The starting design was a 113-residue nanobody modelled against a single-stranded DNA-binding protein from Chloroflexota, where it lay across several strands and their adjoining loops. All structures and binding effects described here were computed, and none was measured.

Target sequence: MEGFHGTVNRVELIGRLGQEPEARQVGTGQVVRLRIATHYPQRTEGDQAAYGTEWFSVEAWDRLGEQCTEFLHAGSRVRVVGRLTTQSWEDGETGERRQRTVIRATDVLFLDQAGSERVPSGVEANG

Starting nanobody sequence: EVQLVESGGGVVQPGGSLRLSCVASRINYIIPLAAWYRQTPGNQRDWLATIDVNSGALYADSVKGRFTVSRDNAKNTVYLQMNSLRPEDTALYYCRDLVGDYWGQGTLVTVSS

Predicted structure:
Amino acid sequence: MEGFHGTVNRVELIGRLGQEPEARQVGTGQVVRLRIATHYPQRTEGDQAAYGTEWFSVEAWDRLGEQCTEFLHAGSRVRVVGRLTTQSWEDGETGERRQRTVIRATDVLFLDQAGSERVPSGVEANG
Amino acid sequence: EVQLVESGGGVVQPGGSLRLSCVASRINYIIPLAAWYRQTPGNQRDWLATIDVNSGALYADSVKGRFTVSRDNAKNTVYLQMNSLRPEDTALYYCRDLVGDYWGQGTLVTVSS
């Protein structure tokens, strides 16, 4: 992995989409946003879950974004490679400066192939 | 291995409500990331809602405001509350564990006058 000017900013995630991809036009380009869940071990007491969920917002631009909307759905399993970026803006109602960290994807690998999902046959066919 | 079992489907009139339940077969298994889907004959399954272990939820635009996903981890159960039902909500509804990749068998909801 090569760094730019001696630095490295690289993220790799494998996770699942929590919702459908969301496409937006930005100027002359298109951005597609993905909400990706990953899980981590978490020690808790009582009847709480033994793990947590970490959500990541991923942006895929232009042709990569188009492929994401075409092939990915809620529940799809993906590997994302990209970089962390910080987006800043002022809240239109409060005037407060807000920030969020987003992953700008450079590569998205679609880990669910056609027919890879298991589907129960709950609907009876009358033939 | 875990089996998911949906229940609560049935026949209701338009404007009615139903609550679906999804229970994991293993007593100590809490579904880490649960989702509801529905399917009509001849079509792909449509994603409806997702809920994480901390009850954070995401919804498809088609059901936002009418459906609510929730969970009770003490009962190892995930719920889908469906309000203001319409004939086009008629479908087989599935629960899915997105992490374990387990599916339920589905529960049928019929909305008809």

Residues were numbered sequentially along each chain, without an antibody numbering scheme. In CDR1 of the binder, Pro32 rested against target Tyr51 and Leu33 against target Trp55. In CDR2, Thr50 hydrogen-bonded to the backbone of target Gly18, Asp52 met target Thr53 and Trp55, Val53 touched target Tyr51, and Leu58 covered target Gly18, Gln19 and Trp55. In CDR3, Arg96 and Leu98 lay by target Arg16, and Val99 met target His39. From the framework, Tyr37 hydrogen-bonded to the backbone of target Ala74, and Trp47 leaned on target Gln19, Glu20 and Ala74. Each round introduced substitutions into the template, meaning the best design up to that point.

In round 1, variant L58Y/D101T was predicted to be strongly affinity-lowering. Binder Tyr58 kept the contact with target Gln19 and gained a hydrogen bond to target Arg35, but lost leucine's contacts with target Gly18 and Trp55. Position 101 only grazed target Arg16 as either aspartate or threonine. Lost packing was a plausible cause, although the two substitutions were not separated.

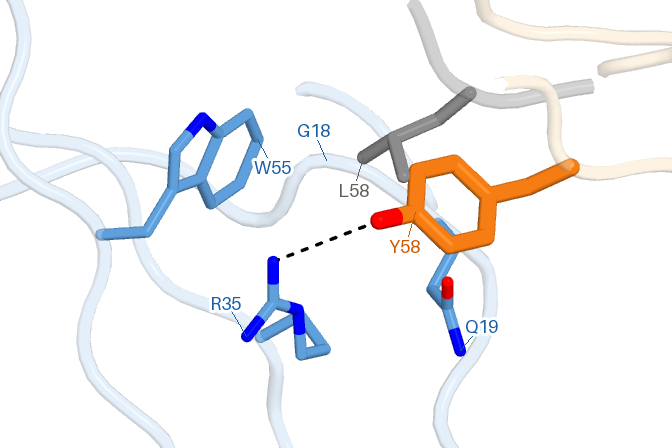
L58Y is shown with target Gly18, Gln19, Arg35 and Trp55, with the old side chain gray, the new one orange and target residues blue. In every panel, a dashed line is a polar contact in that particular model; the description keeps to bonds found in a majority of the models.

In round 2, modelled engagement of the target by the D52Y variant waned sharply. Binder Asp52 had sat against target Thr53 and accepted a hydrogen bond from target Trp55. The tyrosine variant could not be placed reliably, suggesting that a large ring was a poor replacement for this compact acceptor.

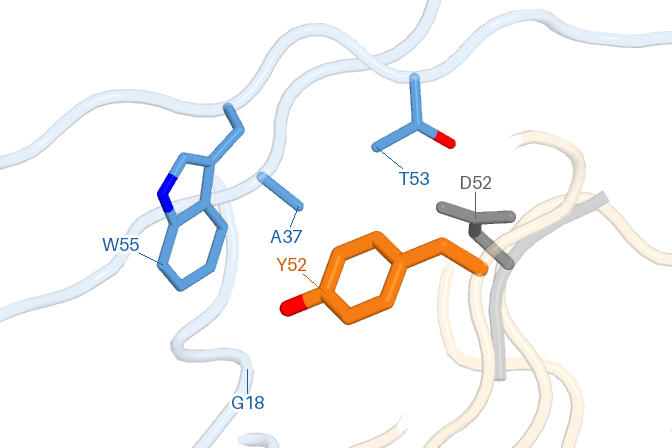
D52Y is shown with target Gly18, Ala37, Thr53 and Trp55.

In round 3, L58F with L98D was computed to be strongly negative for binding relative to the template. No dependable binding mode emerged. The pair removed both the binder leucine covering target Gly18, Gln19 and Trp55 and the one beside target Gly75, so either substitution could have been responsible.

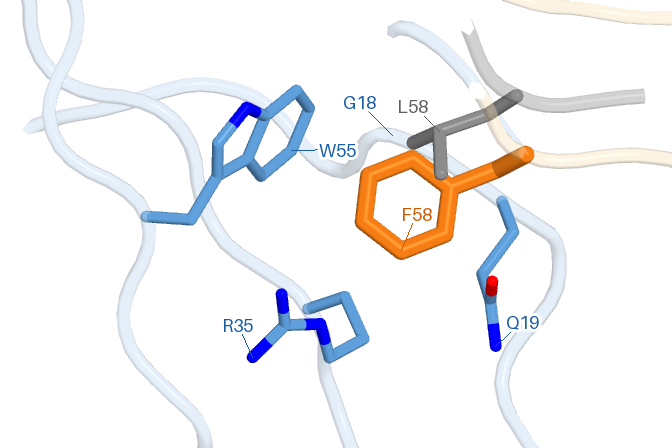
L58F is shown with target Gly18, Gln19, Arg35 and Trp55.

In round 4, variant L98G was predicted to be roughly affinity-preserving. The pose shifted and the contact with target Gly75 disappeared, but binder Gly98 retained the backbone hydrogen bond to target Arg16. Such a bond needs no side chain, which may explain why leucine was dispensable. The template was kept.

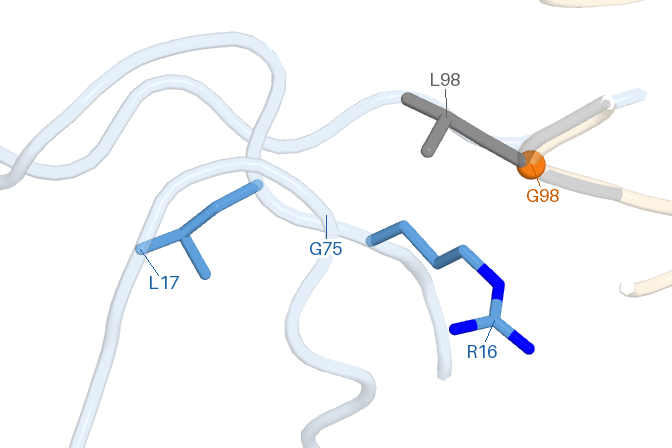
L98G is shown with target Arg16, Leu17 and Gly75.

In round 5, predicted engagement by the L33Q variant fell steeply. Binder Leu33 had lain against the indole of target Trp55, and with glutamine the complex was poorly defined. A polar amide is costly to bury and was probably a poor partner for that surface.

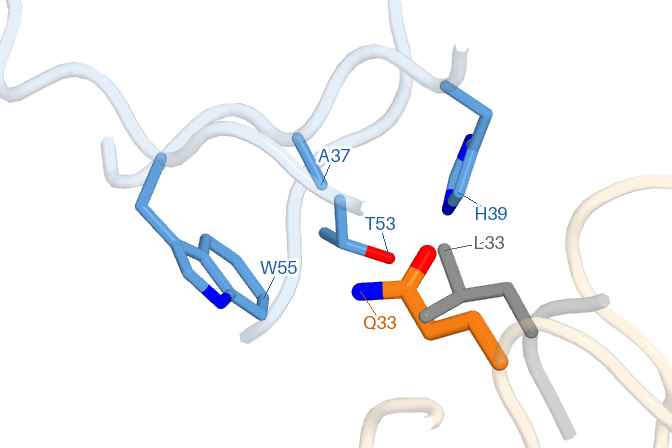
L33Q is shown with target Ala37, His39, Thr53 and Trp55.

In round 6, the computed outcome for L33H was strongly negative for binding. Histidine likewise gave no trustworthy pose. Together with the glutamine result, this suggested that target Trp55 favored an aliphatic neighbor at binder position 33 over a polar one, even one with a ring.

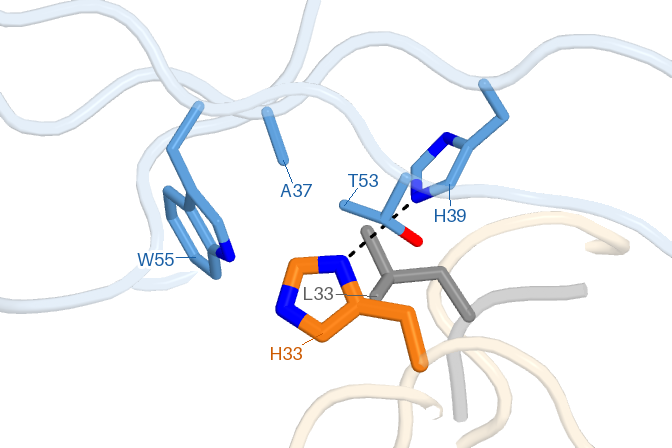
L33H is shown with target Ala37, His39, Thr53 and Trp55.

In round 7, variant L58H was predicted to lower affinity greatly. Its position on the target was uncertain. As a lone substitution, it showed that binder position 58 was sensitive in its own right. A flat, polar ring presumably could not reproduce the fit of leucine over target Gly18, Gln19 and Trp55.

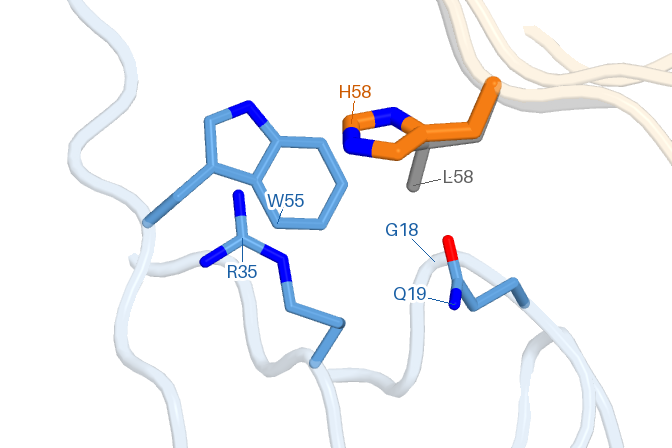
L58H is shown with target Gly18, Gln19, Arg35 and Trp55.

In round 8, modelled engagement by the L98R variant waned severely. No reliable pose remained. Since glycine had been tolerated at this binder position, the loss of leucine was an unlikely explanation. More probably, a long, positively charged side chain was unwelcome near target Arg16 and Gly75.

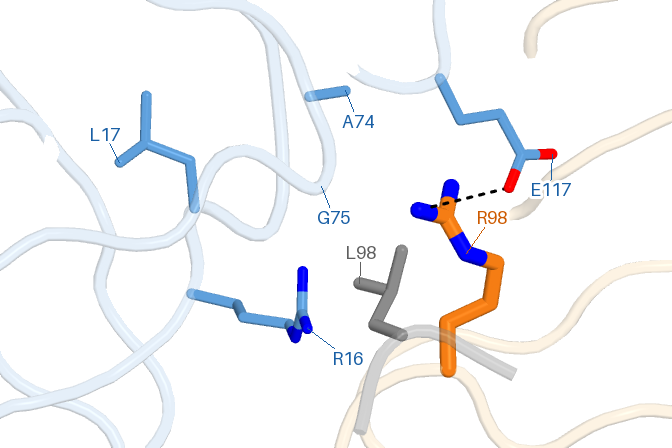
L98R is shown with target Arg16, Leu17, Ala74, Gly75 and Glu117.

In round 9, P32V with L33W was computed to be far poorer for binding than the template. The replaced binder residues had met target Tyr51 and Trp55, respectively, and the variant had no well-defined placement. Tryptophan may have been too bulky for the space leucine occupied, but the valine's part could not be excluded.

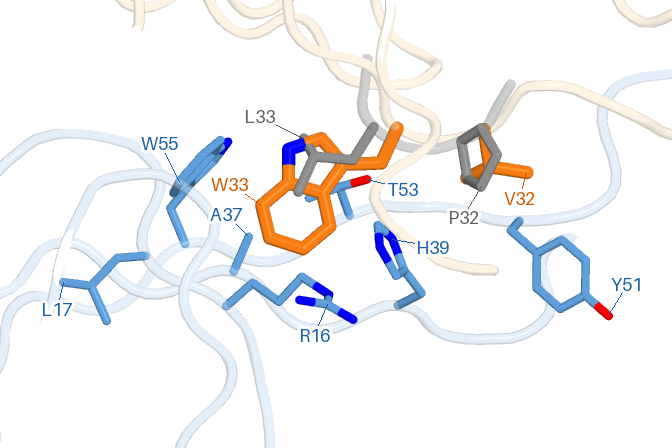
P32V and L33W are shown with target residues including His39, Tyr51 and Trp55.

In round 10, variant N54G was predicted to be affinity-enhancing, and it became the template. Neither asparagine nor glycine at this CDR2 position touched the target consistently, so direct contacts did not explain the gain. Glycine permits unusual backbone angles and may have eased the loop carrying binder Asp52 and Val53.

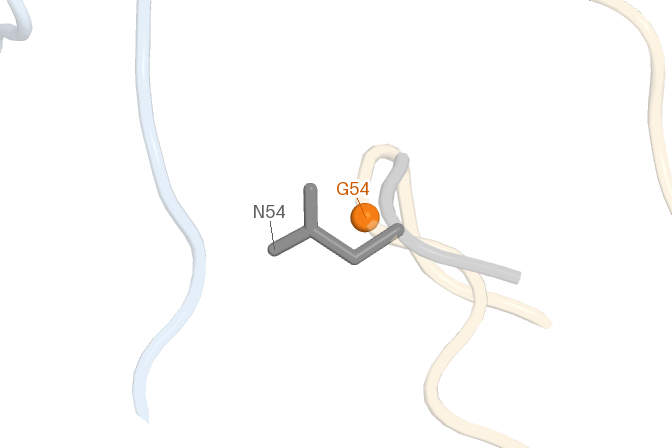
N54G is shown with no target residue close enough to be drawn.

In round 11, predicted engagement by the R96D variant waned. In the new template, binder Arg96 hydrogen-bonded to the backbone of target Ala74, whereas aspartate made no lasting contact. The pose moved, binder Val53 left target Ala49, and binder Asp101 gained a salt bridge with target Arg16. That bridge apparently did not offset the losses.

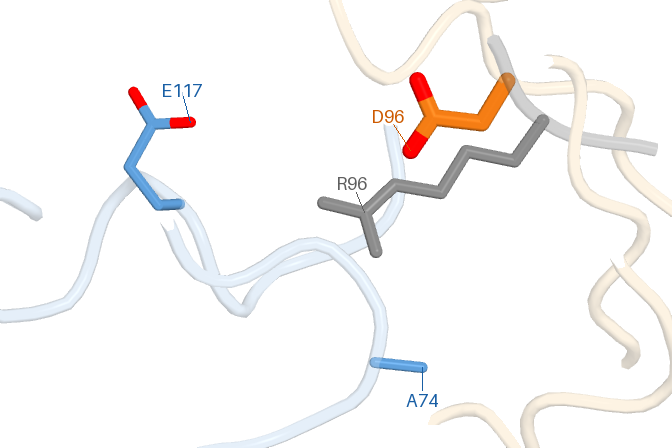
R96D is shown with target Ala74 and Glu117.

In round 12, L58T with R96Y gave a computed outcome that was strongly negative for binding. No credible pose was obtained. The variant gave up both the arginine that bonded to target Ala74 and the leucine that now spanned target Gly18, Gln19, Arg35 and Trp55. Each binder position had already proved sensitive alone, and their shares were unresolved.

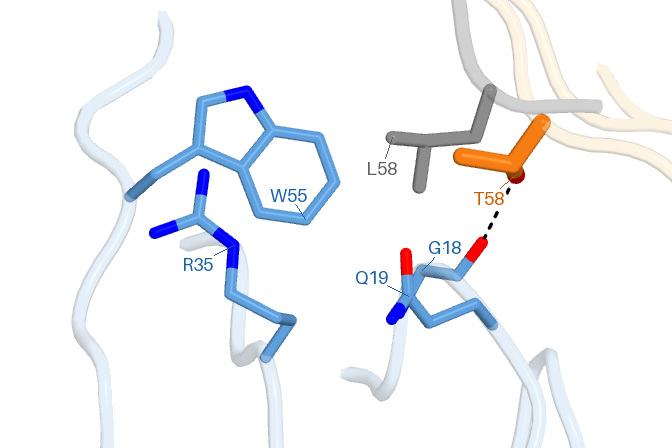
L58T is shown with target Gly18, Gln19, Arg35 and Trp55.

In round 13, variant D52N was predicted to be strongly affinity-lowering. Although asparagine is nearly the size of aspartate, the variant could not be positioned with confidence. Bulk alone therefore seemed insufficient to explain the sensitivity of binder position 52. The carboxylate itself, a strong acceptor for the indole NH of target Trp55, probably mattered.

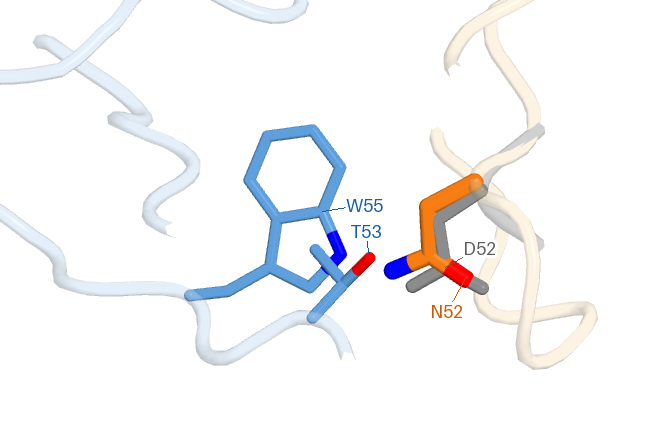
D52N is shown with target Thr53 and Trp55, with the variant laid onto the earlier design's pose.

In round 14, modelled engagement by the G54D/D101N variant persisted essentially unchanged. Neither original residue made a steady contact in the template. Binder Asp54 merely brushed target Gln42, Gly52 and Thr53, binder Asn101 brushed target Ser116 and Arg118, and binder Ile30 lost touch with target Ala49. Such peripheral changes were consistent with a neutral result, and the template stood.

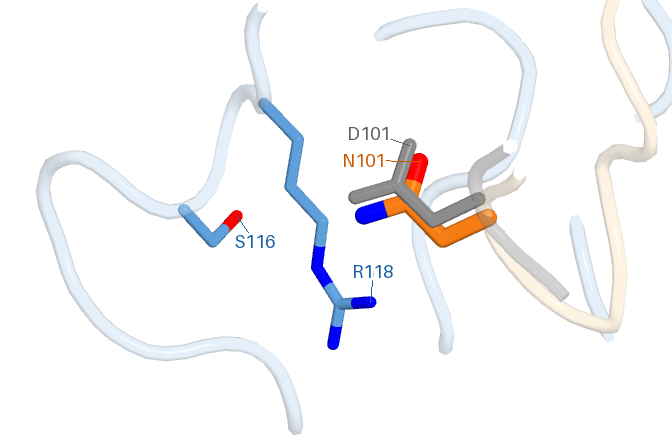
D101N is shown with target Ser116 and Arg118.

In round 15, R96E with V99A was computed to be about flat for binding. Binder Glu96 exchanged the hydrogen bond to target Ala74 for salt bridges with target Arg16 and Arg118, and binder Ala99 settled against target His39, which valine had only skimmed. As the pose shifted, binder Leu33 gained target His39 and binder Ile30 moved from target Ala49 to Gln48, while binder Val53 lost target Ala49 and Tyr51. Gains and losses appeared to cancel, and the pair was not carried forward.

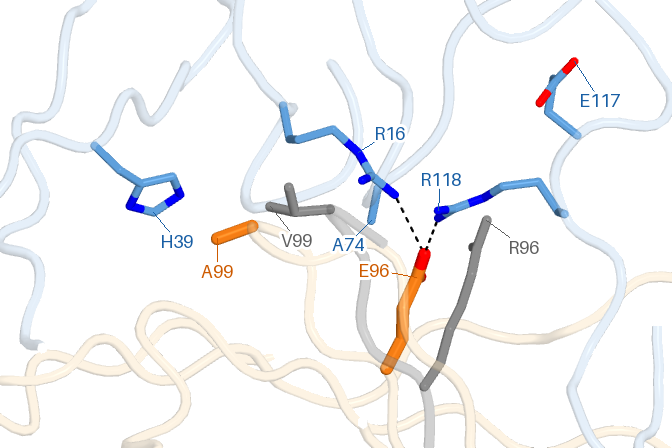
R96E and V99A are shown with target Arg16, His39, Ala74, Glu117 and Arg118.

In round 16, variant T50N was predicted to reduce affinity greatly. Binder Thr50 had nestled against target Gly18 and hydrogen-bonded to its backbone, whereas asparagine yielded no dependable pose. A glycine allows close approach to the main chain, and the short hydroxyl-bearing threonine probably matched that distance better than a longer amide.

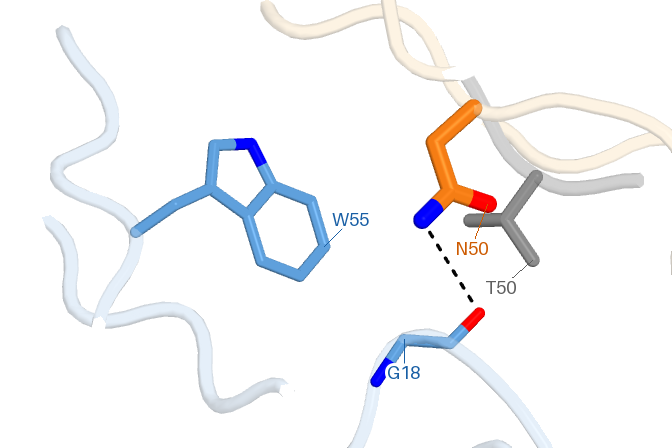
T50N is shown with target Gly18 and Trp55.

In round 17, predicted engagement by the L98M variant intensified, and it became the template. Binder Leu98 had by then contacted only target Gly75. Methionine reached target Ala74 as well, and its backbone bonded to target Arg16. Binder Asp101 formed a salt bridge with that arginine, and the backbone of binder Ile30 bonded to target Tyr51. On the other hand, binder Arg96 came near the like charge of target Arg16, and binder Trp47 lost target Glu20. A flexible, uncharged chain may have followed the loop surface better than branched leucine.

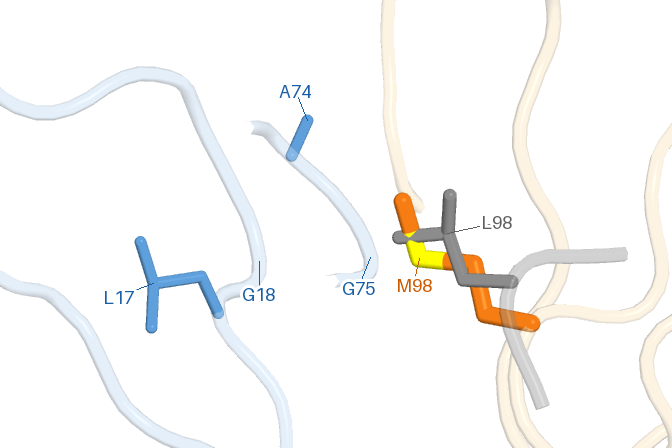
L98M is shown with target Leu17, Gly18, Ala74 and Gly75.

In round 18, the computed outcome for T50P was strongly negative for binding. Binder Pro50 touched target Gly18 and Trp55 but could not donate threonine's hydrogen bond. In the shifted pose, binder Trp47 bonded to the target Gly18 backbone and binder Asp52 reached target Ala37 and His39, while binder Ile30 and Pro32 lost their hold on target Tyr51. As with asparagine, the result pointed to the value of the threonine hydroxyl.

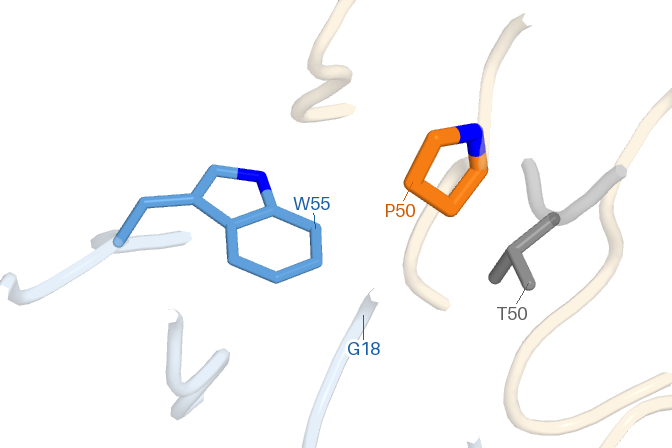
T50P is shown with target Gly18 and Trp55.

In round 19, variant P32L/V53F was predicted to be affinity-enhancing, and both substitutions were retained. Binder Leu32 kept proline's contact with target Tyr51 and added target His39. Binder Phe53 lay against target Ala50 and Tyr51, where valine had met target Ala49, Tyr51 and Gly52. Binder Leu33 also reached target His39, and binder Ile30 traded its target Ala49 contact and backbone bond for packing against target Tyr51. Fuller nonpolar coverage of the two target rings was a plausible explanation, though neither substitution could be credited alone.

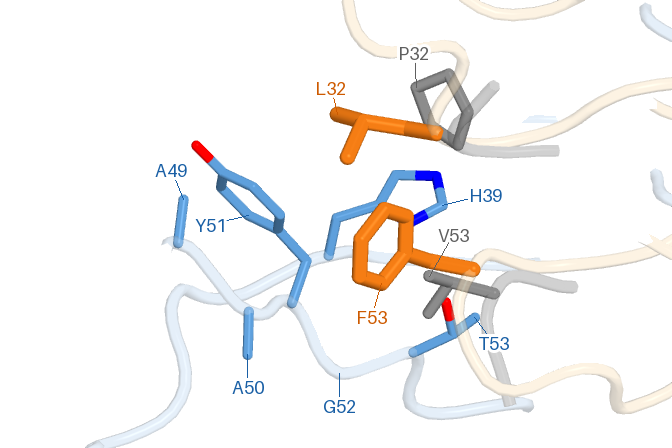
P32L and V53F are shown with target His39, Ala49, Ala50, Tyr51, Gly52 and Thr53.

This variant was the best design overall and carried P32L, V53F, N54G and L98M. It was predicted to bind far better than the starting design, and its interface was modelled with confidence.

Final nanobody sequence: EVQLVESGGGVVQPGGSLRLSCVASRINYIILLAAWYRQTPGNQRDWLATIDFGSGALYADSVKGRFTVSRDNAKNTVYLQMNSLRPEDTALYYCRDMVGDYWGQGTLVTVSS

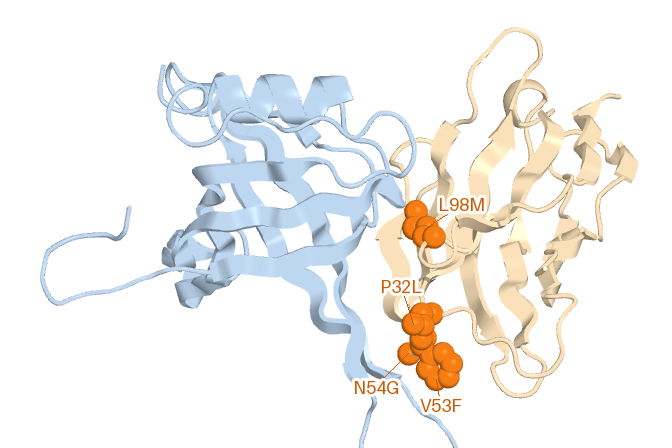
The final complex is shown with the target pale blue, the binder pale orange and the side chains that differ from the start as orange spheres.

The predictions favored nonpolar cover for the target's aromatic residues, with binder Leu33 and Leu58 against target Trp55, and binder Ile30, Leu32 and Phe53 around target Tyr51, the leucines at 32 and 33 also reaching target His39. They favored two short polar anchors, binder Thr50 for the target Gly18 backbone and binder Asp52 for target Trp55. Beside target Arg16, Ala74 and Gly75, they favored methionine at binder position 98, with Arg96 bonding to the target backbone and Asp101 pairing with target Arg16. Glycine was preferred to asparagine at binder position 54, outside the contact surface. Binder Tyr37 and Trp47 remained in contact but were never varied.

The predictions disfavored polar replacements for binder Leu33, histidine at 58, arginine at 98, aspartate at 96 and every tested replacement of Thr50 or Asp52, including the conservative D52N. Aromatic residues at 33 and tyrosine, phenylalanine or threonine at 58 also fared poorly, though only in combination with other substitutions. New salt bridges or hydrogen bonds brought no predicted gain when they came with lost packing at target Tyr51 or Trp55.